Mutating an antibody Fv against a Paracoccus Hpt domain

The target, an Hpt domain-containing protein from an unclassified Paracoccus: MLDWGRIHELREEVGEDEFSLILDLFLDEVEGVVMRLAGREPARLASDLHFLVGCARNLGFRSFDRICVRSERLACNDRADEIRLDELIACYASSKRALFQGLQADQLGEGRWRA

The starting Fv, heavy and light chains: VH: DVQLQESGPSLVKPSQTLSLTCSVTGDSVSKKLWSWIRKFPGNRLEYMGFVYKNILPYYNPSLKSRISITRDTSKNQYYLDLNSVTTEDTATYYCANRGKGYWGQGTLVTVSA VL: DIVLTQSPATLSVTPGNSVSLSCRASQSIGKHLHWYQQKSHESPRLLIKYASTLLSGIPSRFSGSGSGTDFTLSINSVETEDFGMYFCQQSNQLPLTFGGGTKLEIK

Predicted starting complex, target first:
């Protein structure tokens, strides 16, 4: 579901001191796009999914990356009606929960960094 | 040794676009968070925004649609564009990597008719 | 926006004496307060992060304290190289904001 190696790299790239602030901003931007997708506005669908692919890769949301890539392909091939937005939203929510659960365990000095 | 250097015009007319370049050495603009900050006459500092890769810009709401921060990884540079400037945009402009506390020397931009 | 109020605006001190600079936030920012020094014709330099953590290479005569809304930068036995502007800056929320500064000058 998550790539913790990438999440660690993100923390190093933006700075340990500002990681939580930048992470919250990053997630807020993603959630805004996800809500726009739920509104089913076809004119922005492919570009919004392309944005989400980039975000998923940078956040280390491995499962979300795969769903966004598949959905972007469908949008780009006139198969937008086959996109499972409910599955995409659920995957994002699960990924976000797993992220904060892992960060809280690490913050308590009992981190669960996985190889 | 990370170094940042601002470049661009020192004088801009009202209603024009202010365009500045930050050249970075000793680190890569392709990663990390790169910011623009300005200091007005009278020593007031304003955080203008940042860019992180090509996918996460942040802009101070006070500048809203007037500001754009972009980067060119092949030149190891990042840029500030500020549209529709007025005399109130006269300031010293700094590029910065805020997480490490590295700032450029600053460049004074005067907006005057 | 979170407003940071620095006082005094100007602080005159004889080298060898100690001073304290104040920064007050308009709402609680926990320990997300940082201190910068800017000498004449130089760019700002980060001195202290998270209210009290001194950066590597900064002289130990500098210290910071406080949390919530009230923060203090202290300089024990001021040296001539310490004169200049001091700014506080918060990272509790966006937009990041700076205080108006305190000018530390020779008495």
């Amino acid at each position: 579901m998550l790539d913790w190696g990438r999440i660690h790299e993100l923390r190093e790239e933006v700075g340990e001191d500002e990681f939580s602030l930048i992470l919250d901003l990053f997630l807020d931007e993603v959630e805004g796009v996800v809500m726009r997708l739920a509104g089913r506005e076809p004119a922005r669908l492919a570009s919004d999914l392309h944005f989400l692919v980039g975000c998923a890769r940078n956040l280390g949301f491995r499962s979300f990356d795969r769903i966004c890539v598949r959905s972007e392909r469908l949008a780009c091939n006139d198969r937008a009606d086959e996109i499972r937005l409910d599955e995409l939203i659920a995957c994002y929510a699960s990924s976000k929960r797993a992220l904060f659960q892992g960060l809280q365990a690490d913050q308590l000095g009992e981190g669960r960094w996985r190889a | 040794d990370v170094q940042l250097q601002e470049s661009g015009p020192s004088l801009v007319k009202p209603s024009q676009t202010l365009s500045l370049t930050c050249s970075v050495t000793g680190d890569s603009v392709s990663k990390k968070l790169w910011s623009w900050i300005r200091k007005f006459p009278g020593n007031r500092l304003e955080y203008m925004g940042f860019v992180y890769k090509n996918i996460l810009p942040y802009y101070n709401p006070s500048l809203k649609s007037r500001i754009s921060i972009t980067r060119d990884t092949s030149k190891n540079q990042y840029y500030l564009d500020l549209n529709s400037v007025t005399t109130e945009d006269t300031a010293t402009y700094y590029c910065a990597n805020r997480g490490k506390g590295y700032w450029g020397q600053g460049t004074l931009v005067t907006v005057s008719a | 926006d979170i407003v940071l109020t620095q006082s005094p605006a100007t602080l005159s001190v004889t080298p060898g004496n100690s001073v304290s600079l104040s920064c007050r936030a308009s709402q609680s920012i926990g320990k997300h307060l940082h201190w910068y020094q800017q000498k004449s014709h130089e760019s700002p330099r980060l001195l202290i992060k998270y209210a009290s953590t001194l950066l590597s290479g900064i002289p130990s005569r500098f210290s910071g304290s406080g949390s919530g809304t009230d923060f203090t930068l202290s300089i024990n036995s001021v040296e001539t190289e310490d004169f200049g502007m001091y700014f506080c800056q918060q990272s509790n929320q966006l937009p990041l904001t700076f205080g108006g500064g305190t000018k530390l000058e020779i008495k």

The site is mostly helical. On the target, Leu10, Val14, Leu21, Ile22, Leu25 and Phe26 form a hydrophobic surface, bordered by acidic residues such as Glu13, Asp17 and Glu18 and by Arg6 and Asn58. The starting Fv covers it mainly with heavy-chain CDR-H2. Numbering is sequential along each chain, with no antibody scheme applied. All structures and binding effects here come from computation, and none has been measured.

Step 1 changes heavy-chain Ile55 to Val and Arg98 to Ser, which is predicted to leave binding as it is. Valine still rests against the target's Phe26 but lets go of Asn58, and serine gives up the arginine's salt bridge to target Glu18. Apparently neither contact is essential here. The starting design stays.

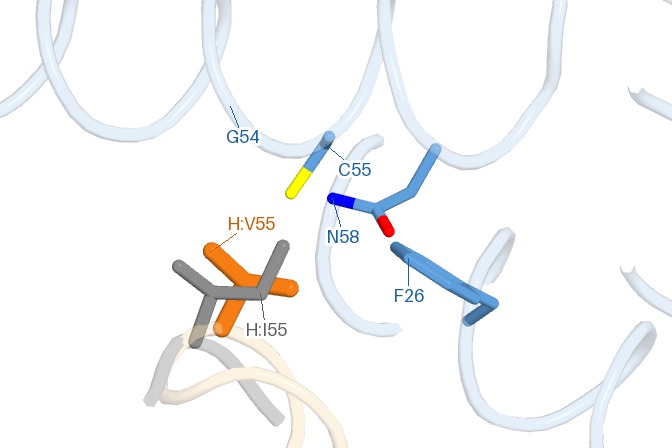
Heavy-chain Ile55 to Val near target Phe26 and Asn58, with the old side chain gray, the new one orange and target residues blue. These views use one predicted model apiece and draw its polar contacts as dashes; the text counts only contacts that most of the models share.

Step 2 pairs heavy-chain Lys32 to Arg with light-chain Ser91 to Phe, a predicted improvement on the starting design. Lys32 lay against the target's Glu13, whereas arginine forms a salt bridge with Glu12, as heavy-chain Lys100 now does too. Ser91 only grazed target Leu21, while the larger phenylalanine leans on Asp17. Either charge pairing or added surface could be responsible, and both mutations are carried forward.

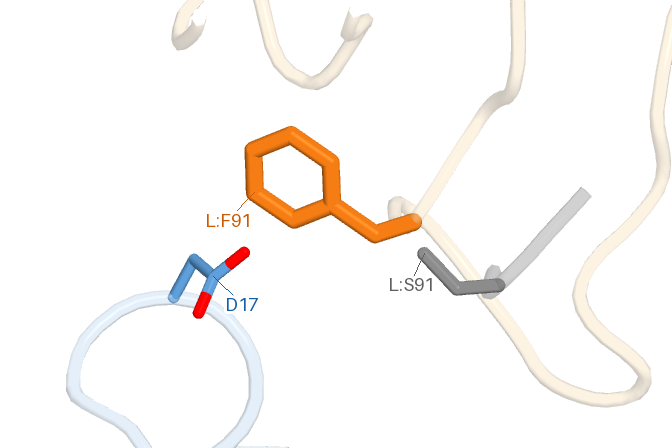
Light-chain Ser91 to Phe beside target Asp17.

Step 3, heavy-chain Lys100 to Arg, is predicted to be neutral for binding. Both side chains are positive and both pair with the target's Glu12, so the chemistry hardly changes. Lysine stays.

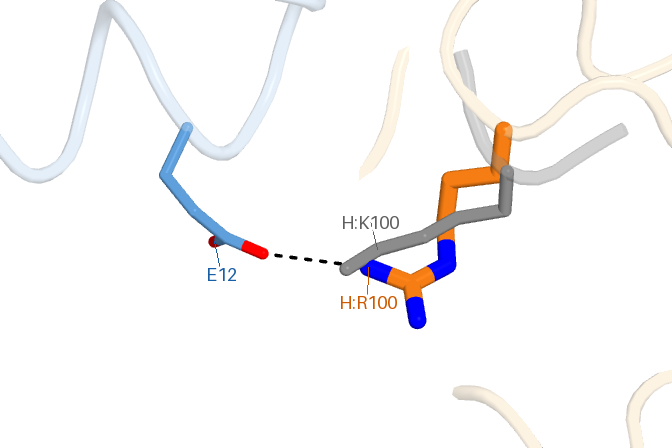
Heavy-chain Lys100 to Arg beside target Glu12.

Step 4 changes light-chain Asn92 to Gln and Leu96 to Asp, and the variant is expected to lose affinity. The old residues brushed the target's Leu21, with Leu96 also near Glu18, and neither replacement holds a contact. The heavy chain gains a few contacts, but its Arg32 loses the bridge to Glu12. An aspartate so near Glu18 may be repelled, though the glutamine could share the blame. Both are dropped.

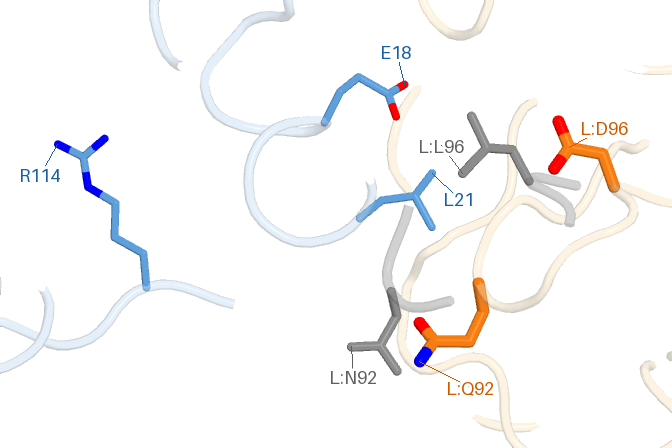
Light-chain Asn92 to Gln and Leu96 to Asp near target Glu18 and Leu21.

Step 5 is heavy-chain Ile55 to Arg, and its predicted effect on affinity is severely detrimental. Isoleucine nestles against the target's Phe26, Phe51 and Asn58, while arginine keeps only a glancing contact with Phe51. Heavy-chain Arg32 and Lys100 both lose Glu12, and Lys53 loses its hydrogen bond to Asn58. A long, charged side chain probably cannot settle into this aromatic patch and disturbs the wider fit. It is discarded.

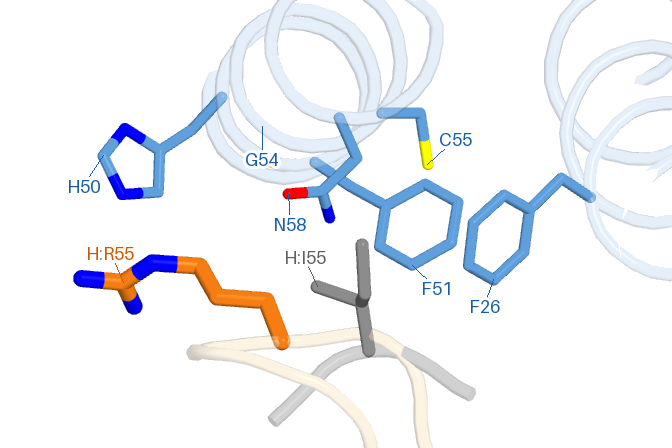
Heavy-chain Ile55 to Arg among target Phe26, Phe51 and Asn58.

In step 6, heavy-chain Ile55 to Ser weakens predicted binding. Serine still touches the target's Phe26 and makes a hydrogen bond to Asn58, but heavy-chain Lys53 loses its own bond to that residue. Serine also misses Phe51, and heavy-chain Leu56 shifts there from Phe26. The likely cost is less hydrophobic cover with no net polar gain, so isoleucine stays.

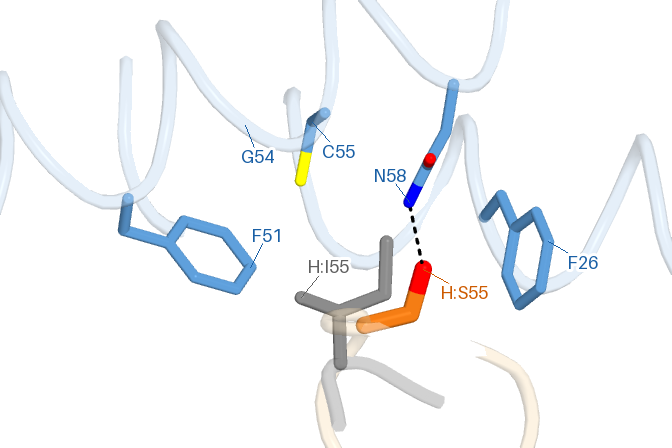
Heavy-chain Ile55 to Ser among target Phe26, Phe51 and Asn58.

Step 7, heavy-chain Pro57 to Thr, is a predicted improvement on the best design so far. Neither residue makes lasting contact with the target, so the contacts do not explain it. Removing proline's backbone constraint might help CDR-H2 seat its neighboring residues, but that is a guess. Thr57 is carried forward.

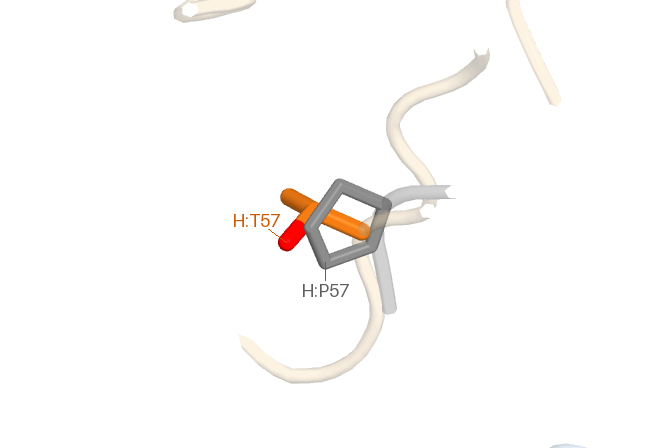
Heavy-chain Pro57 to Thr, with no target residue close enough to draw.

Step 8 combines heavy-chain Arg98 to His with Lys100 to Arg and comes out neutral for modelled binding. Histidine only skims the target's Glu18, where arginine made a salt bridge. In this background, position 100 has no steady partner with either residue. The Glu18 bridge again looks dispensable, and neither mutation is kept.

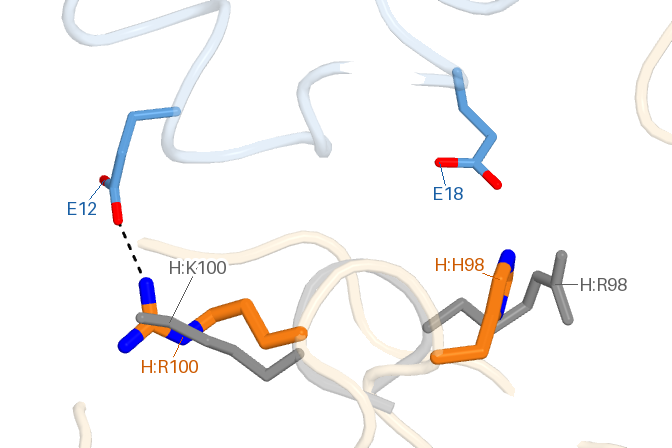
Heavy-chain Arg98 to His and Lys100 to Arg near target Glu12 and Glu18.

Step 9 changes heavy-chain Lys53 to Tyr, and the variant loses a great deal of predicted affinity. Lysine forms a salt bridge with the target's Glu13 and a hydrogen bond with Asn58, despite sitting close to the positive Arg6. Tyrosine removes that repulsion but merely lies against Asn58, whose hydrogen bond passes to heavy-chain Tyr52. Light-chain Lys49 also loses its bridge to Asp17. The lysine's polar contacts seem to be worth much more than the repulsion costs, and it stays.

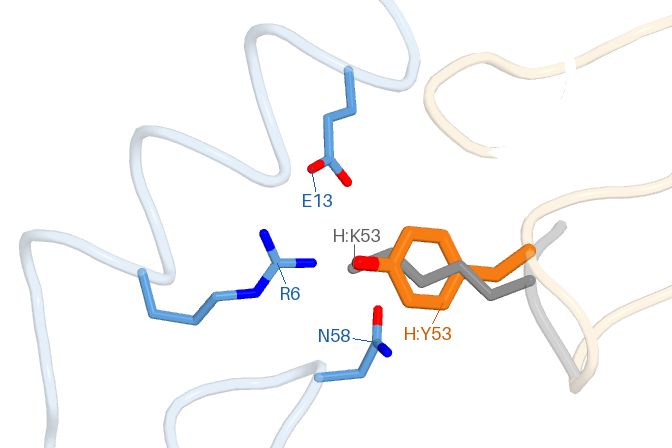
Heavy-chain Lys53 to Tyr among target Arg6, Glu13 and Asn58.

For step 10, heavy-chain Gly99 to Asn, no effect on affinity is expected. Glycine makes only faint contact with the target's Val14 and Gly15, and asparagine settles against Gly15 without forming a hydrogen bond. There appears to be room for a side chain, but this one is not adopted here.

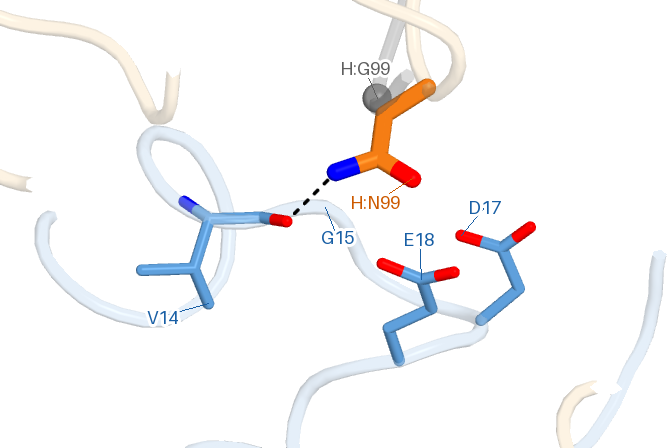
Heavy-chain Gly99 to Asn near target Val14, Gly15 and Asp17.

Step 11 changes light-chain Tyr50 to Phe and Leu94 to Pro, which greatly weakens predicted binding. Phenylalanine stays against the target's Asp17 but lacks the hydroxyl that bonded to its backbone. Proline still meets target Leu21 and Leu25, though it may reshape CDR-L3, and light-chain Phe91 loses contact with Glu18. The two effects cannot be separated, and both mutations are dropped.

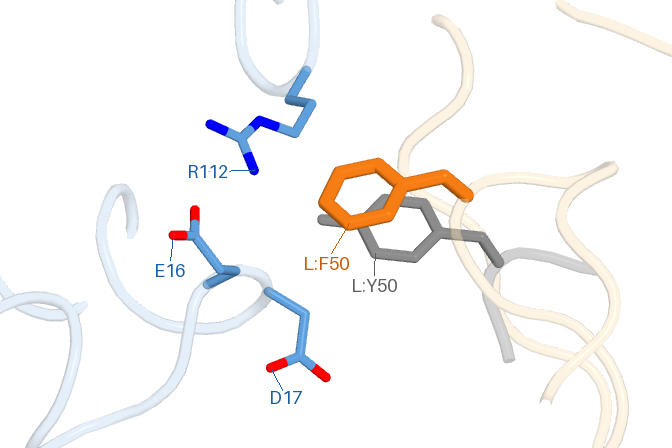
Light-chain Tyr50 to Phe near target Glu16 and Asp17.

Step 12, heavy-chain Leu33 to Ile with Ile55 to Leu, is a large predicted regression from the best design so far. Position 33 keeps the target's Val14 and Ile22, and Leu55 adds Phe51 and Gly54 to its contacts with Phe26 and Asn58. These contacts do not account for the loss. Moving a side-chain branch may strain a close fit at either position, and neither swap is kept.

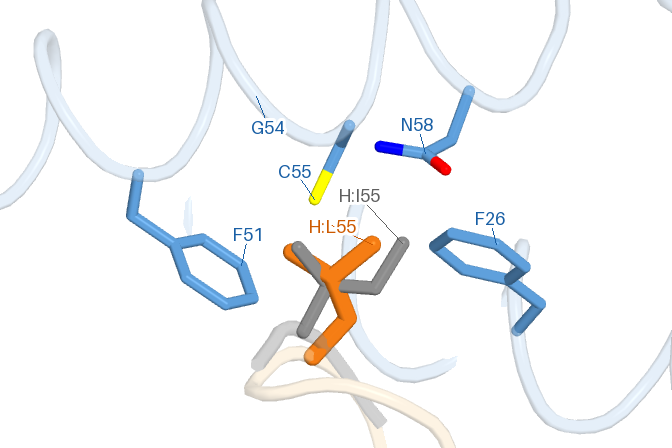
Heavy-chain Ile55 to Leu among target Phe26, Phe51, Gly54 and Asn58.

Step 13 combines heavy-chain Ile55 to Val with Lys100 to Arg and is computed to be neutral for binding. Valine retains the target's Phe26 without Asn58, and arginine just reaches Glu12 where lysine had no steady contact. Both swaps preserve the side chain's character, and the best design so far stands.

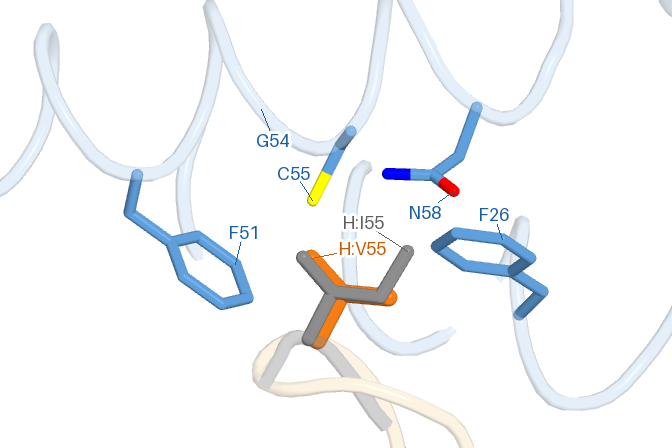
Heavy-chain Ile55 to Val near target Phe26, Phe51 and Asn58.

Step 14 changes heavy-chain Ile55 to Val and light-chain His32 to Lys, and the variant keeps its predicted affinity. This time valine touches the target's Gly54 as well as Phe26 and Asn58. Light-chain position 32 engages the target neither before nor after, so the added charge finds no partner. Neither mutation is carried forward.

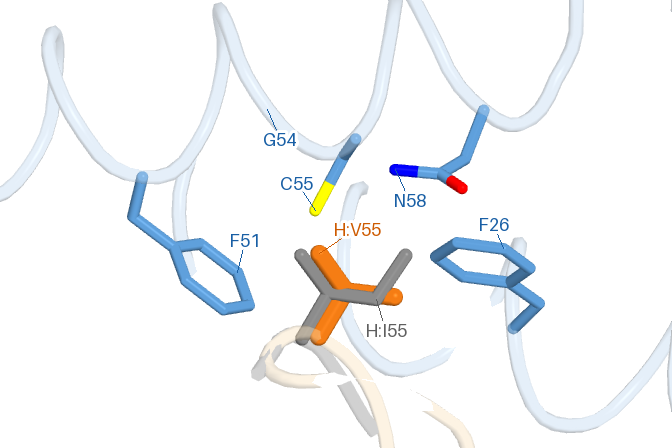
Heavy-chain Ile55 to Val beside target Phe26, Gly54 and Asn58.

Step 15 is heavy-chain Ile55 to Val alone, with no expected effect on affinity. Valine keeps isoleucine's contacts with the target's Phe26 and Asn58 and adds Gly54 and Cys55. Both residues are hydrophobic and branch at the beta carbon, which may be why they are interchangeable when serine and arginine are not. Isoleucine remains.

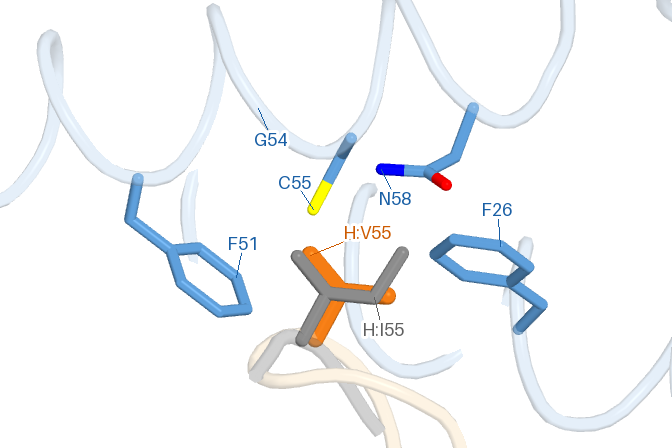
Heavy-chain Ile55 to Val among target Phe26, Gly54, Cys55 and Asn58.

In step 16, heavy-chain Leu33 to Gln weakens modelled binding. Leucine sits against the target's Val14 and Ile22. Glutamine keeps Val14 and forms hydrogen bonds to its backbone and to Glu18, but loses Ile22. Polar groups give up water when buried, so the new bonds probably fail to repay the lost hydrophobic fit. Leucine stays.

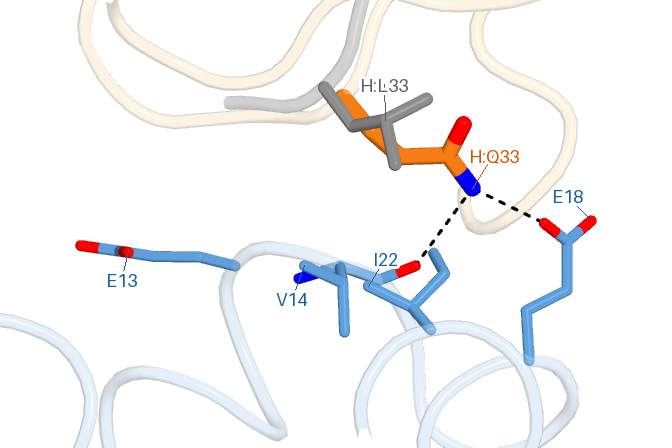
Heavy-chain Leu33 to Gln among target Val14, Glu18 and Ile22.

Step 17 pairs heavy-chain Gly99 to Asn with Gly101 to Glu, a predicted improvement on the best design so far. Where glycine barely reached the target's Val14 and Gly15, Asn99 lies along Gly15 and Asp17 and hydrogen bonds to the Asp17 backbone. Heavy-chain Arg98 moves from Glu18 to Glu12, and Leu33 gains a backbone hydrogen bond with Glu13. Position 101 has no steady target contact either way. Since Asn99 alone was neutral, Glu101 appears to matter, by itself or with Asn99, perhaps by shaping CDR-H3. Both are kept.

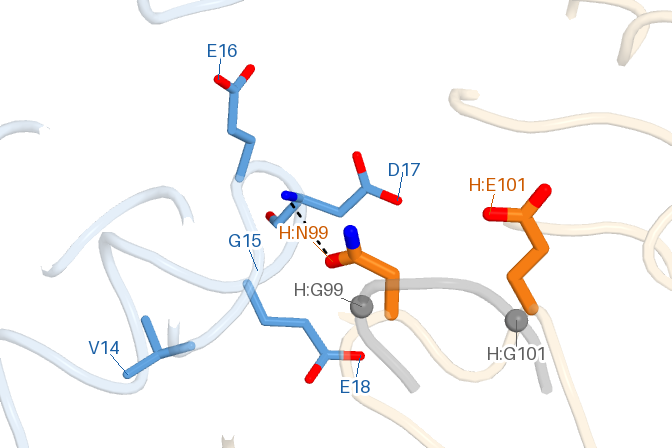
Heavy-chain Gly99 to Asn and Gly101 to Glu near target Gly15, Asp17 and Glu18.

That makes the step 17 design the overall best, with a confidently modelled interface and much better predicted binding than the start. It carries heavy-chain Lys32 to Arg, Pro57 to Thr, Gly99 to Asn and Gly101 to Glu, plus light-chain Ser91 to Phe.

Its sequences: VH: DVQLQESGPSLVKPSQTLSLTCSVTGDSVSKRLWSWIRKFPGNRLEYMGFVYKNILTYYNPSLKSRISITRDTSKNQYYLDLNSVTTEDTATYYCANRNKEYWGQGTLVTVSA VL: DIVLTQSPATLSVTPGNSVSLSCRASQSIGKHLHWYQQKSHESPRLLIKYASTLLSGIPSRFSGSGSGTDFTLSINSVETEDFGMYFCQQFNQLPLTFGGGTKLEIK

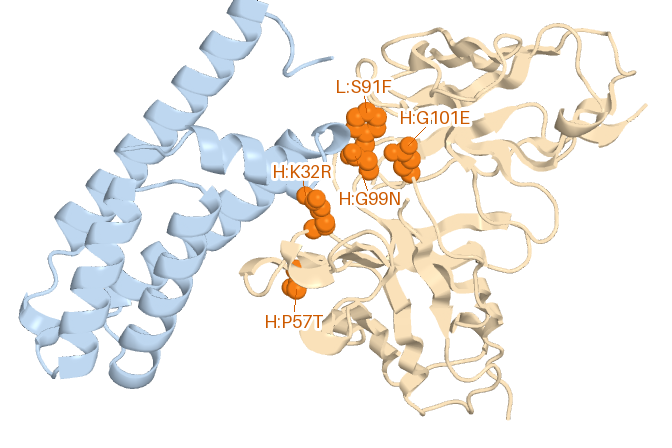
The final complex, with the target pale blue, the binder pale orange and side chains that differ from the start as orange spheres.

For this target, the predictions favor a closely fitted hydrophobic center. That means Ile or Val at heavy-chain 55 against the target's Phe26, and Leu at heavy-chain 33 against Val14 and Ile22. Heavy-chain Phe50, Tyr52, Leu56 and Tyr58 complete the cover, though they were never varied.

At the acidic rim, they favor positive and hydrogen-bonding side chains, most clearly heavy-chain Lys53 between the target's Glu13 and Asn58. In the final model, heavy-chain Arg32 and Arg98 pair with Glu12 and Lys100 with Glu18, although positions 98 and 100 tolerated substitution. Target Asp17 is surrounded by heavy-chain Asn99 and light-chain His34, Lys49, Tyr50 and Phe91. Heavy-chain Thr57 and, alongside Asn99, Glu101 are favored without making steady contact.

The predictions argue against polar or charged residues at heavy-chain 33 and 55, even where they add hydrogen bonds, and against trading Lys53 for an aromatic ring. Also avoid the combinations of light-chain Gln92 with Asp96, light-chain Phe50 with Pro94, and heavy-chain Ile33 with Leu55, bearing in mind that the harm in each pair cannot be assigned to one member.